Side-chain edits at the interface of a nanobody with YpjB

The starting design was a nanobody (VHH) that sat against a mostly helical surface of the sporulation protein YpjB from Kroppenstedtia, touching it with all three complementarity-determining regions (CDRs). Every complex described here was modeled, and every binding outcome was predicted from those models rather than measured.

Target sequence: MRWMVGLWVVLFWLGGSGWSWAAGGESVESWSQQAERVDRLVREGKGEEAREELSKLARSFSEGDFSDVHLSVEGIGALSGTLVELDRELVRVMTHPQKLKEASERMRLAFDALAHPSQPLWQGYVSRMGNDIREMERGIKKDHPETVLSGAEELKAHFRQIEPALWVSRNPETAGAVQSYVYSLERQAGKKPVPWVPLQSALEQWEHMIRPSILGKGEGALAITDEGPDWRMPALTVSGVLLFALGYVGWRKYRSERHEVVTPGRR

Starting nanobody: EVQLVESGGGLVQPGRSLTLSCAASGSISADDLFGWYRQAPGKQRELVAAILDHGTFYADSVKGRFTISRDNAKNSIYLQMNSLRPEDTALYYCARHGYYYDPKNYWGQGTQVTVSS

Residues are numbered sequentially along each chain, without an antibody numbering scheme. The binder's CDR2 made backbone hydrogen bonds with target Ser62, Gly64 and Phe66. CDR1 rested against target Val73, Ile76 and Val84, while the CDR3 tyrosines covered the helix around target Gly81. Each candidate was compared with the parent sequence, meaning the best design up to that point.

The first candidate, L52Q in CDR2, was predicted to weaken binding greatly. Binder Leu52 had lain against target Phe61, Ser62, Phe66 and Ser80, whereas the glutamine variant could not be placed reliably. A polar amide was probably a poor partner for the phenylalanine rings, and leucine stayed.

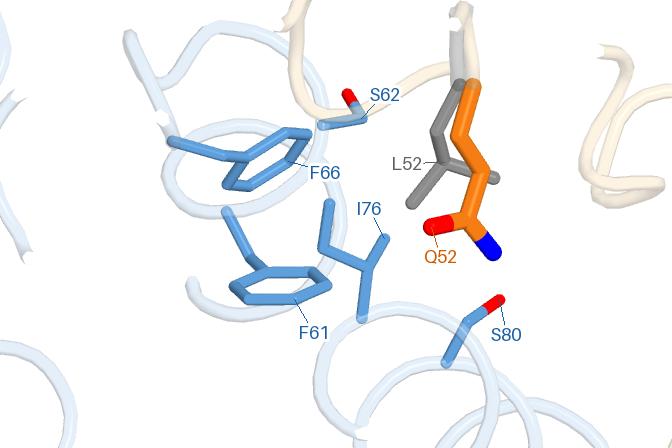
L52Q laid onto the parent's pose near target Phe61, Phe66 and Ser80, with the old side chain gray, the new one orange and target residues blue. Here and below, any dashes link polar atoms that lie close in one sampled model; only those that persist from model to model count as bonds in the text.

F57L, also in CDR2, gave a large predicted gain. Binder Phe57 had touched target Phe66 and Ser67; leucine kept those contacts and also reached Ser72, Val73 and Ile76. The smaller, branched side chain apparently fitted this largely hydrophobic patch better than a flat ring. This candidate became the parent sequence.

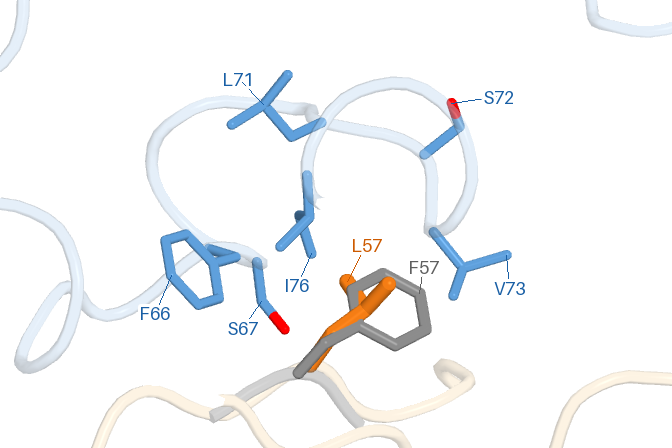
F57L among target Phe66, Ser67, Ser72, Val73 and Ile76.

H54T was predicted to improve binding and was carried forward. Threonine preserved the backbone hydrogen bond from binder position 54 to target Ser62 but gave up histidine's contact with target Glu63. That contact was evidently dispensable, although its loss did not explain the gain.

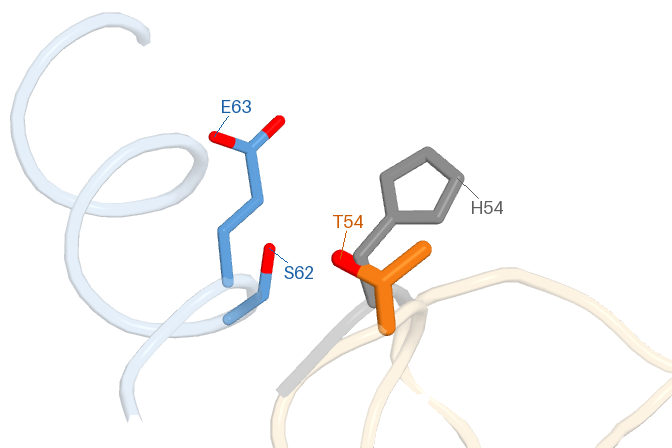
H54T beside target Ser62 and Glu63.

The G55H candidate was expected to be a much weaker binder and was set aside. Binder Gly55 had bonded backbone to backbone with target Ser62, and with histidine no dependable complex emerged. A ring may have been too bulky where the chains approached so closely.

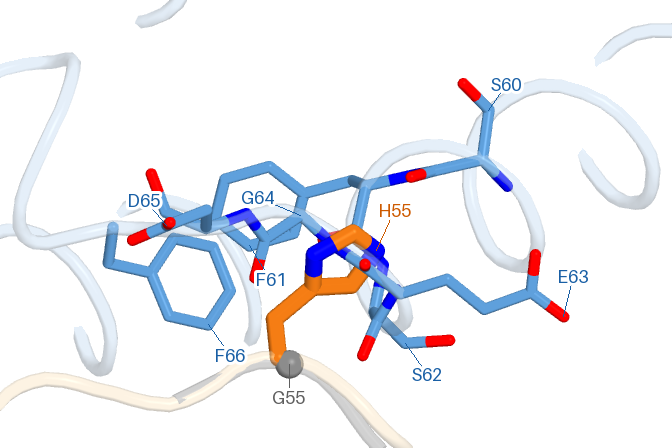
G55H laid onto the parent's pose, with target Ser60 through Phe66.

In CDR1, L33V was predicted to diminish binding sharply. Binder Leu33 had rested on target Val73 and Ile76, while the valine variant had no convincing placement. Valine is also hydrophobic but is shorter, and perhaps could not reach this patch. Leucine was retained.

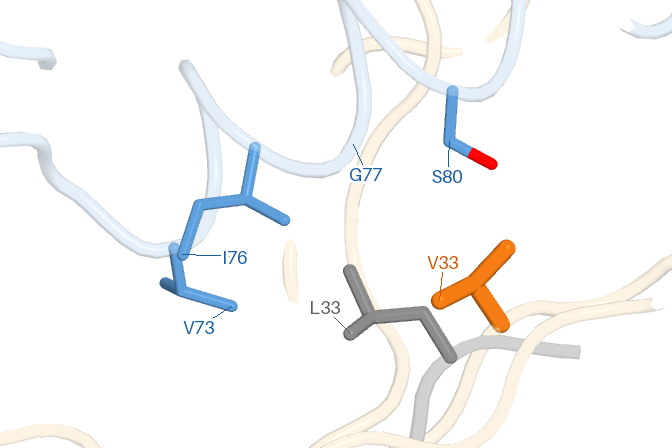
L33V facing target Val73, Ile76 and Gly77.

L33W, at the same position, brought a large predicted loss and was discarded. Tryptophan still touched target Val73 but exchanged Ile76 for Gly77, and the nanobody adopted a different pose. The broad indole ring probably could not fit the original arrangement.

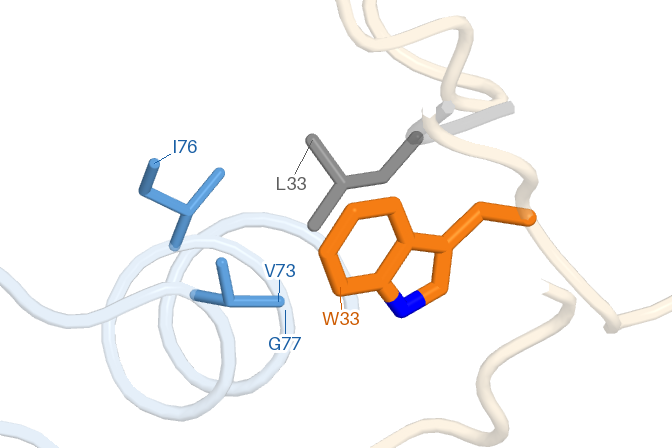
L33W with target Val73, Ile76 and Gly77.

The CDR3 edit Y99V left predicted binding about the same, so the parent sequence stood. Binder Tyr99 had contacted target Ser80 and Gly81, and valine reached only Gly81. The aromatic ring therefore seemed to contribute little here.

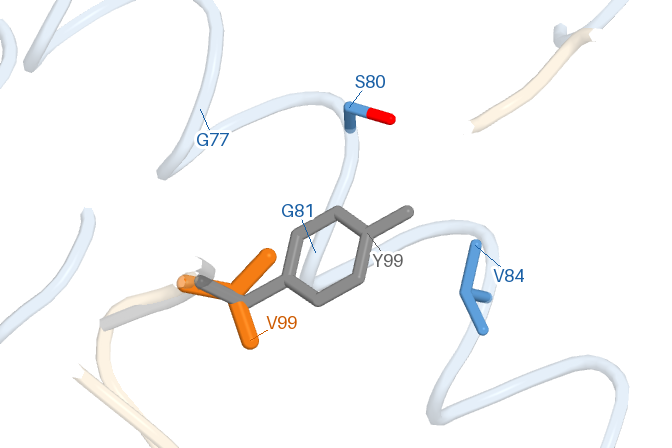
Y99V near target Ser80, Gly81 and Val84.

G55A was predicted to impair binding and was not kept. Alanine preserved the backbone bond to target Ser62 and added contacts with Ser62, Glu63, Gly64 and Phe66. However, binder Thr56 lost its backbone bond to target Gly64, and binder Leu52 and Leu57 parted from target Ile76 and Ser67, respectively. Even a methyl group appeared to unsettle the neighboring residues.

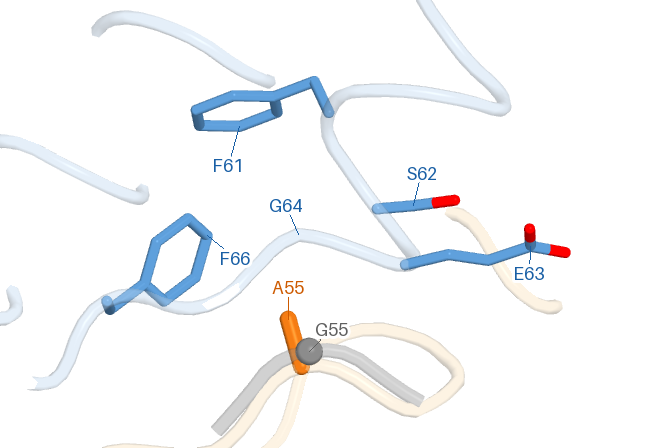
G55A against target Ser62, Glu63, Gly64 and Phe66.

With D53T in CDR2, binding was predicted to weaken greatly, and aspartate stayed. Binder Asp53 had touched and hydrogen-bonded to target Ser62, despite lying near the like charge of target Glu63. Threonine removed that repulsion, yet the variant could not be positioned with confidence. Aspartate's hydrogen bonding or its effect on loop shape may have outweighed the cost of its charge.

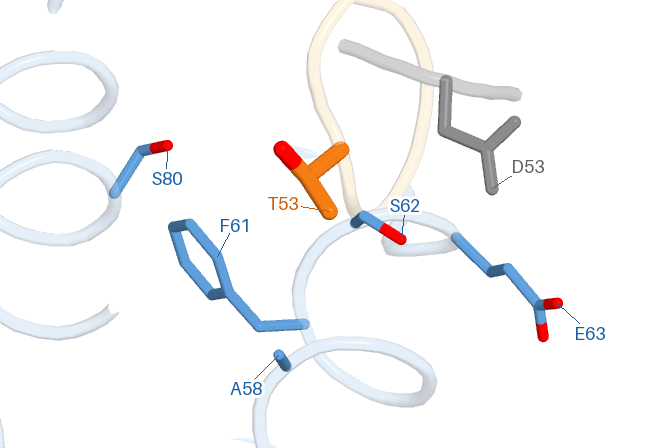
D53T laid onto the parent's pose near target Ser62 and Glu63.

D31L in CDR1 was predicted to strengthen binding. Binder Asp31 had touched only target Val84; leucine also met Ala58 and Leu83, and its backbone hydrogen-bonded to Ser80. As the pose shifted, binder Asp53 traded its earlier hydrogen bond with target Ser62 for one between backbones. Binder Leu52 lost contact with target Ile76, and binder Lys63 lost a salt bridge to target Asp68. Covering the nonpolar helical patch probably more than compensated, and this candidate became the parent sequence.

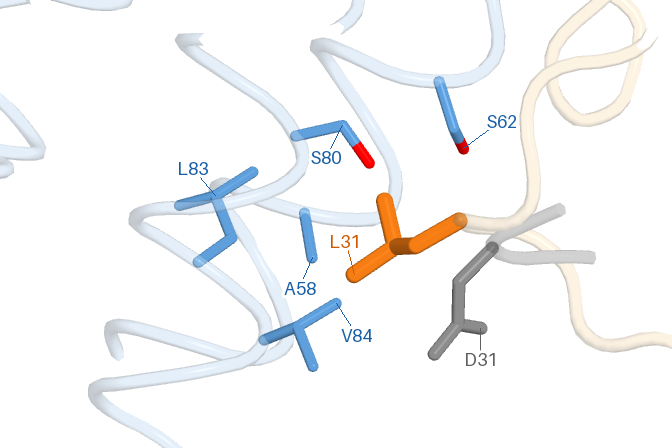
D31L among target Ala58, Ser80, Leu83 and Val84.

Y99R made no appreciable difference to predicted binding and was not adopted. Binder Tyr99 now lay against target Gly81 and Val84. In a shifted pose, arginine kept Gly81, left Val84 and hydrogen-bonded to Ser80, which binder Leu52 also reached. These exchanges seemed to balance.

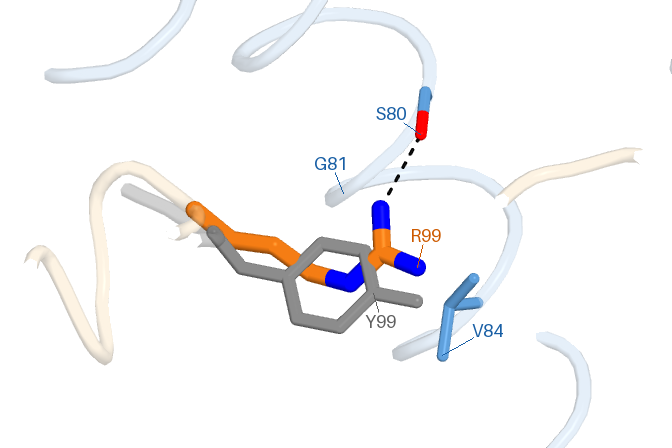
Y99R near target Ser80, Gly81 and Val84, with the parent laid onto the new pose.

G55L produced a large predicted loss, and glycine remained. Leucine touched target Phe66 but lacked glycine's backbone bond to Ser62. The pose moved, binder Leu52 exchanged target Phe66 for Ile76, and binder Asp53 and Thr56 lost their backbone bonds to target Ser62 and Gly64, respectively. Together with alanine and histidine, this suggested that any side chain crowded the loop, and larger ones more severely.

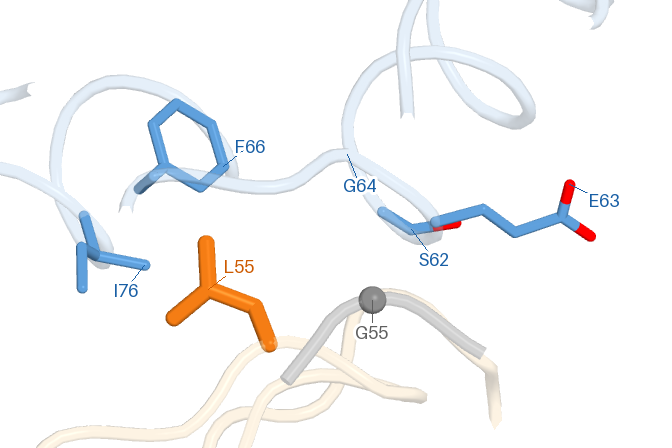
G55L with target Ser62, Gly64, Phe66 and Ile76.

The L33F candidate was expected to be a weaker binder and was dropped. Phenylalanine met target Val73 and Ile76 just as leucine had, so the contacts alone gave no explanation. Alongside valine and tryptophan, the result suggested a preference for leucine's size and shape.

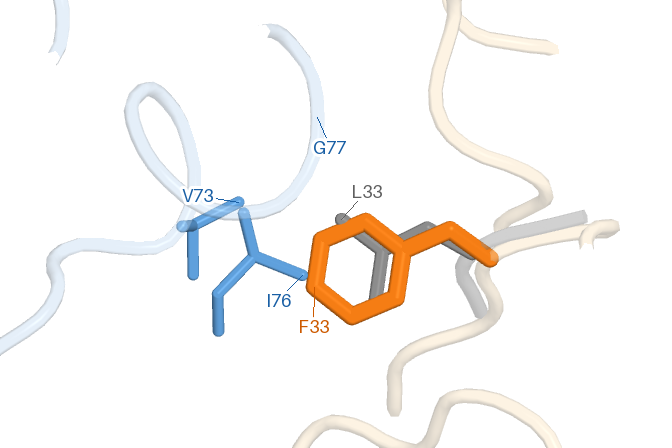
L33F facing target Val73, Ile76 and Gly77.

Y58W in CDR2 was predicted to leave binding essentially unchanged, and tyrosine was kept. Binder Tyr58 had only grazed target Ser67, whereas tryptophan hydrogen-bonded to it through the backbone. Binder Asp53 meanwhile lost its backbone bond to target Ser62, possibly offsetting the new interaction.

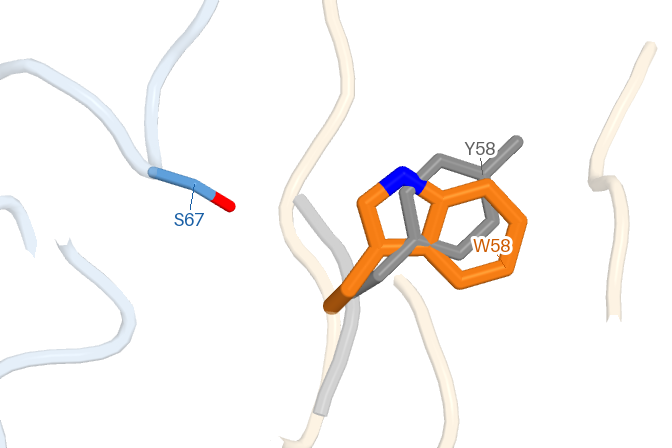
Y58W beside target Ser67.

L52Y was predicted to impair binding severely and was rejected. Tyrosine kept leucine's contacts with target Phe61, Ser62 and Phe66 and added Ile76 and Ser80, while binder Asp53 and Thr54 gained hydrogen bonds to target Ser62. But the pose shifted, and binder Leu31 lost target Ala58, Leu83 and its bond to Ser80. Accommodating the ring apparently came at the expense of CDR1.

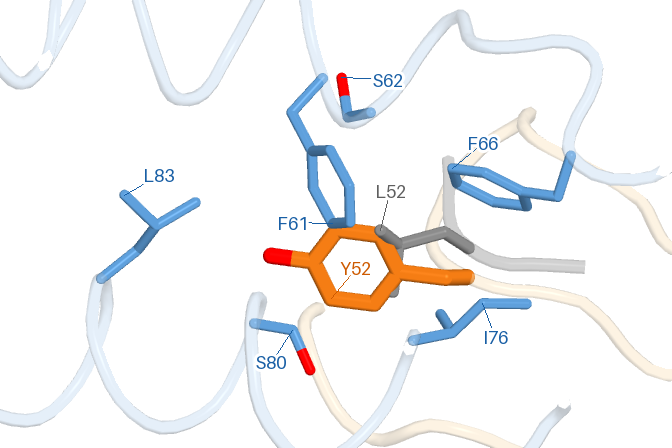
L52Y among target Phe61, Phe66, Ile76, Ser80 and Leu83.

L57F, which restored the starting residue, was predicted to diminish binding. Binder Leu57 had nestled against target Phe66, Val73 and Ile76, whereas phenylalanine merely brushed Leu71 and Ile76. Binder Thr56 also lost its backbone bond to target Gly64. The ring again seemed the poorer fit, and leucine stayed.

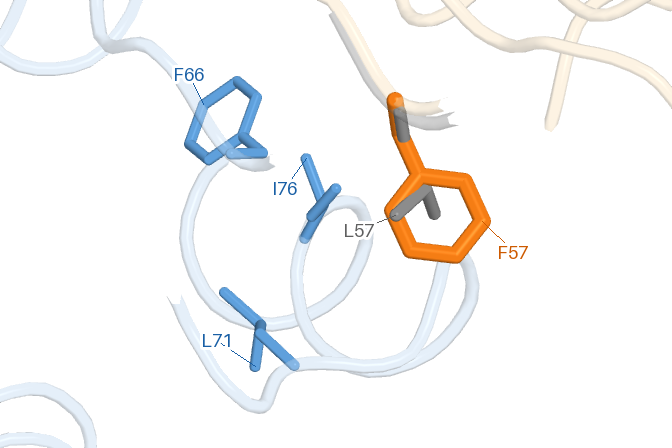
L57F near target Phe66, Leu71 and Ile76, with the parent laid onto the new pose.

The best design of the series was D31L+H54T+F57L. Its interface was modeled with confidence, and it was expected to be a much stronger binder than the starting design.

Final nanobody: EVQLVESGGGLVQPGRSLTLSCAASGSISALDLFGWYRQAPGKQRELVAAILDTGTLYADSVKGRFTISRDNAKNSIYLQMNSLRPEDTALYYCARHGYYYDPKNYWGQGTQVTVSS

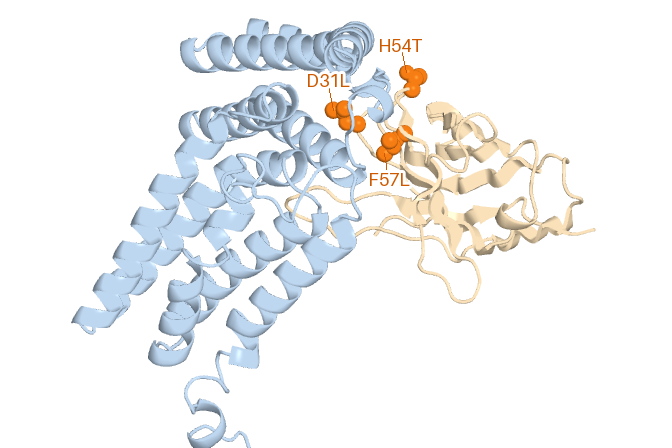
The whole final complex, with the target pale blue, the binder pale orange and the D31L+H54T+F57L side chains as orange spheres.

Against this target, the predictions favored medium-sized aliphatic side chains on neighboring hydrophobic patches. Binder Leu31 covered target Ala58, Leu83 and Val84; binder Leu52 met target Phe61 and Phe66; and binder Leu33 and Leu57 shared target Val73 and Ile76. They also favored close backbone pairing of binder Asp53, Thr54, Gly55 and Thr56 with target Ser62, Gly64 and Phe66. Binder Tyr100 lay across the target helices and hydrogen-bonded to target Glu85 and Arg106, but no edit tested its importance. Binder positions 58 and 99 tolerated the replacements tried without a predicted gain.

The choices to avoid in the binder were aromatic rings at 33, 52 and 57, a shorter side chain at 33, a polar one at 52, threonine at 53 and, judging from those tried, any side chain at 55. Extra contacts at an edited residue were an unreliable guide, since several candidates gained them while losing CDR2 backbone bonds or leucine packing elsewhere and were predicted to bind more weakly.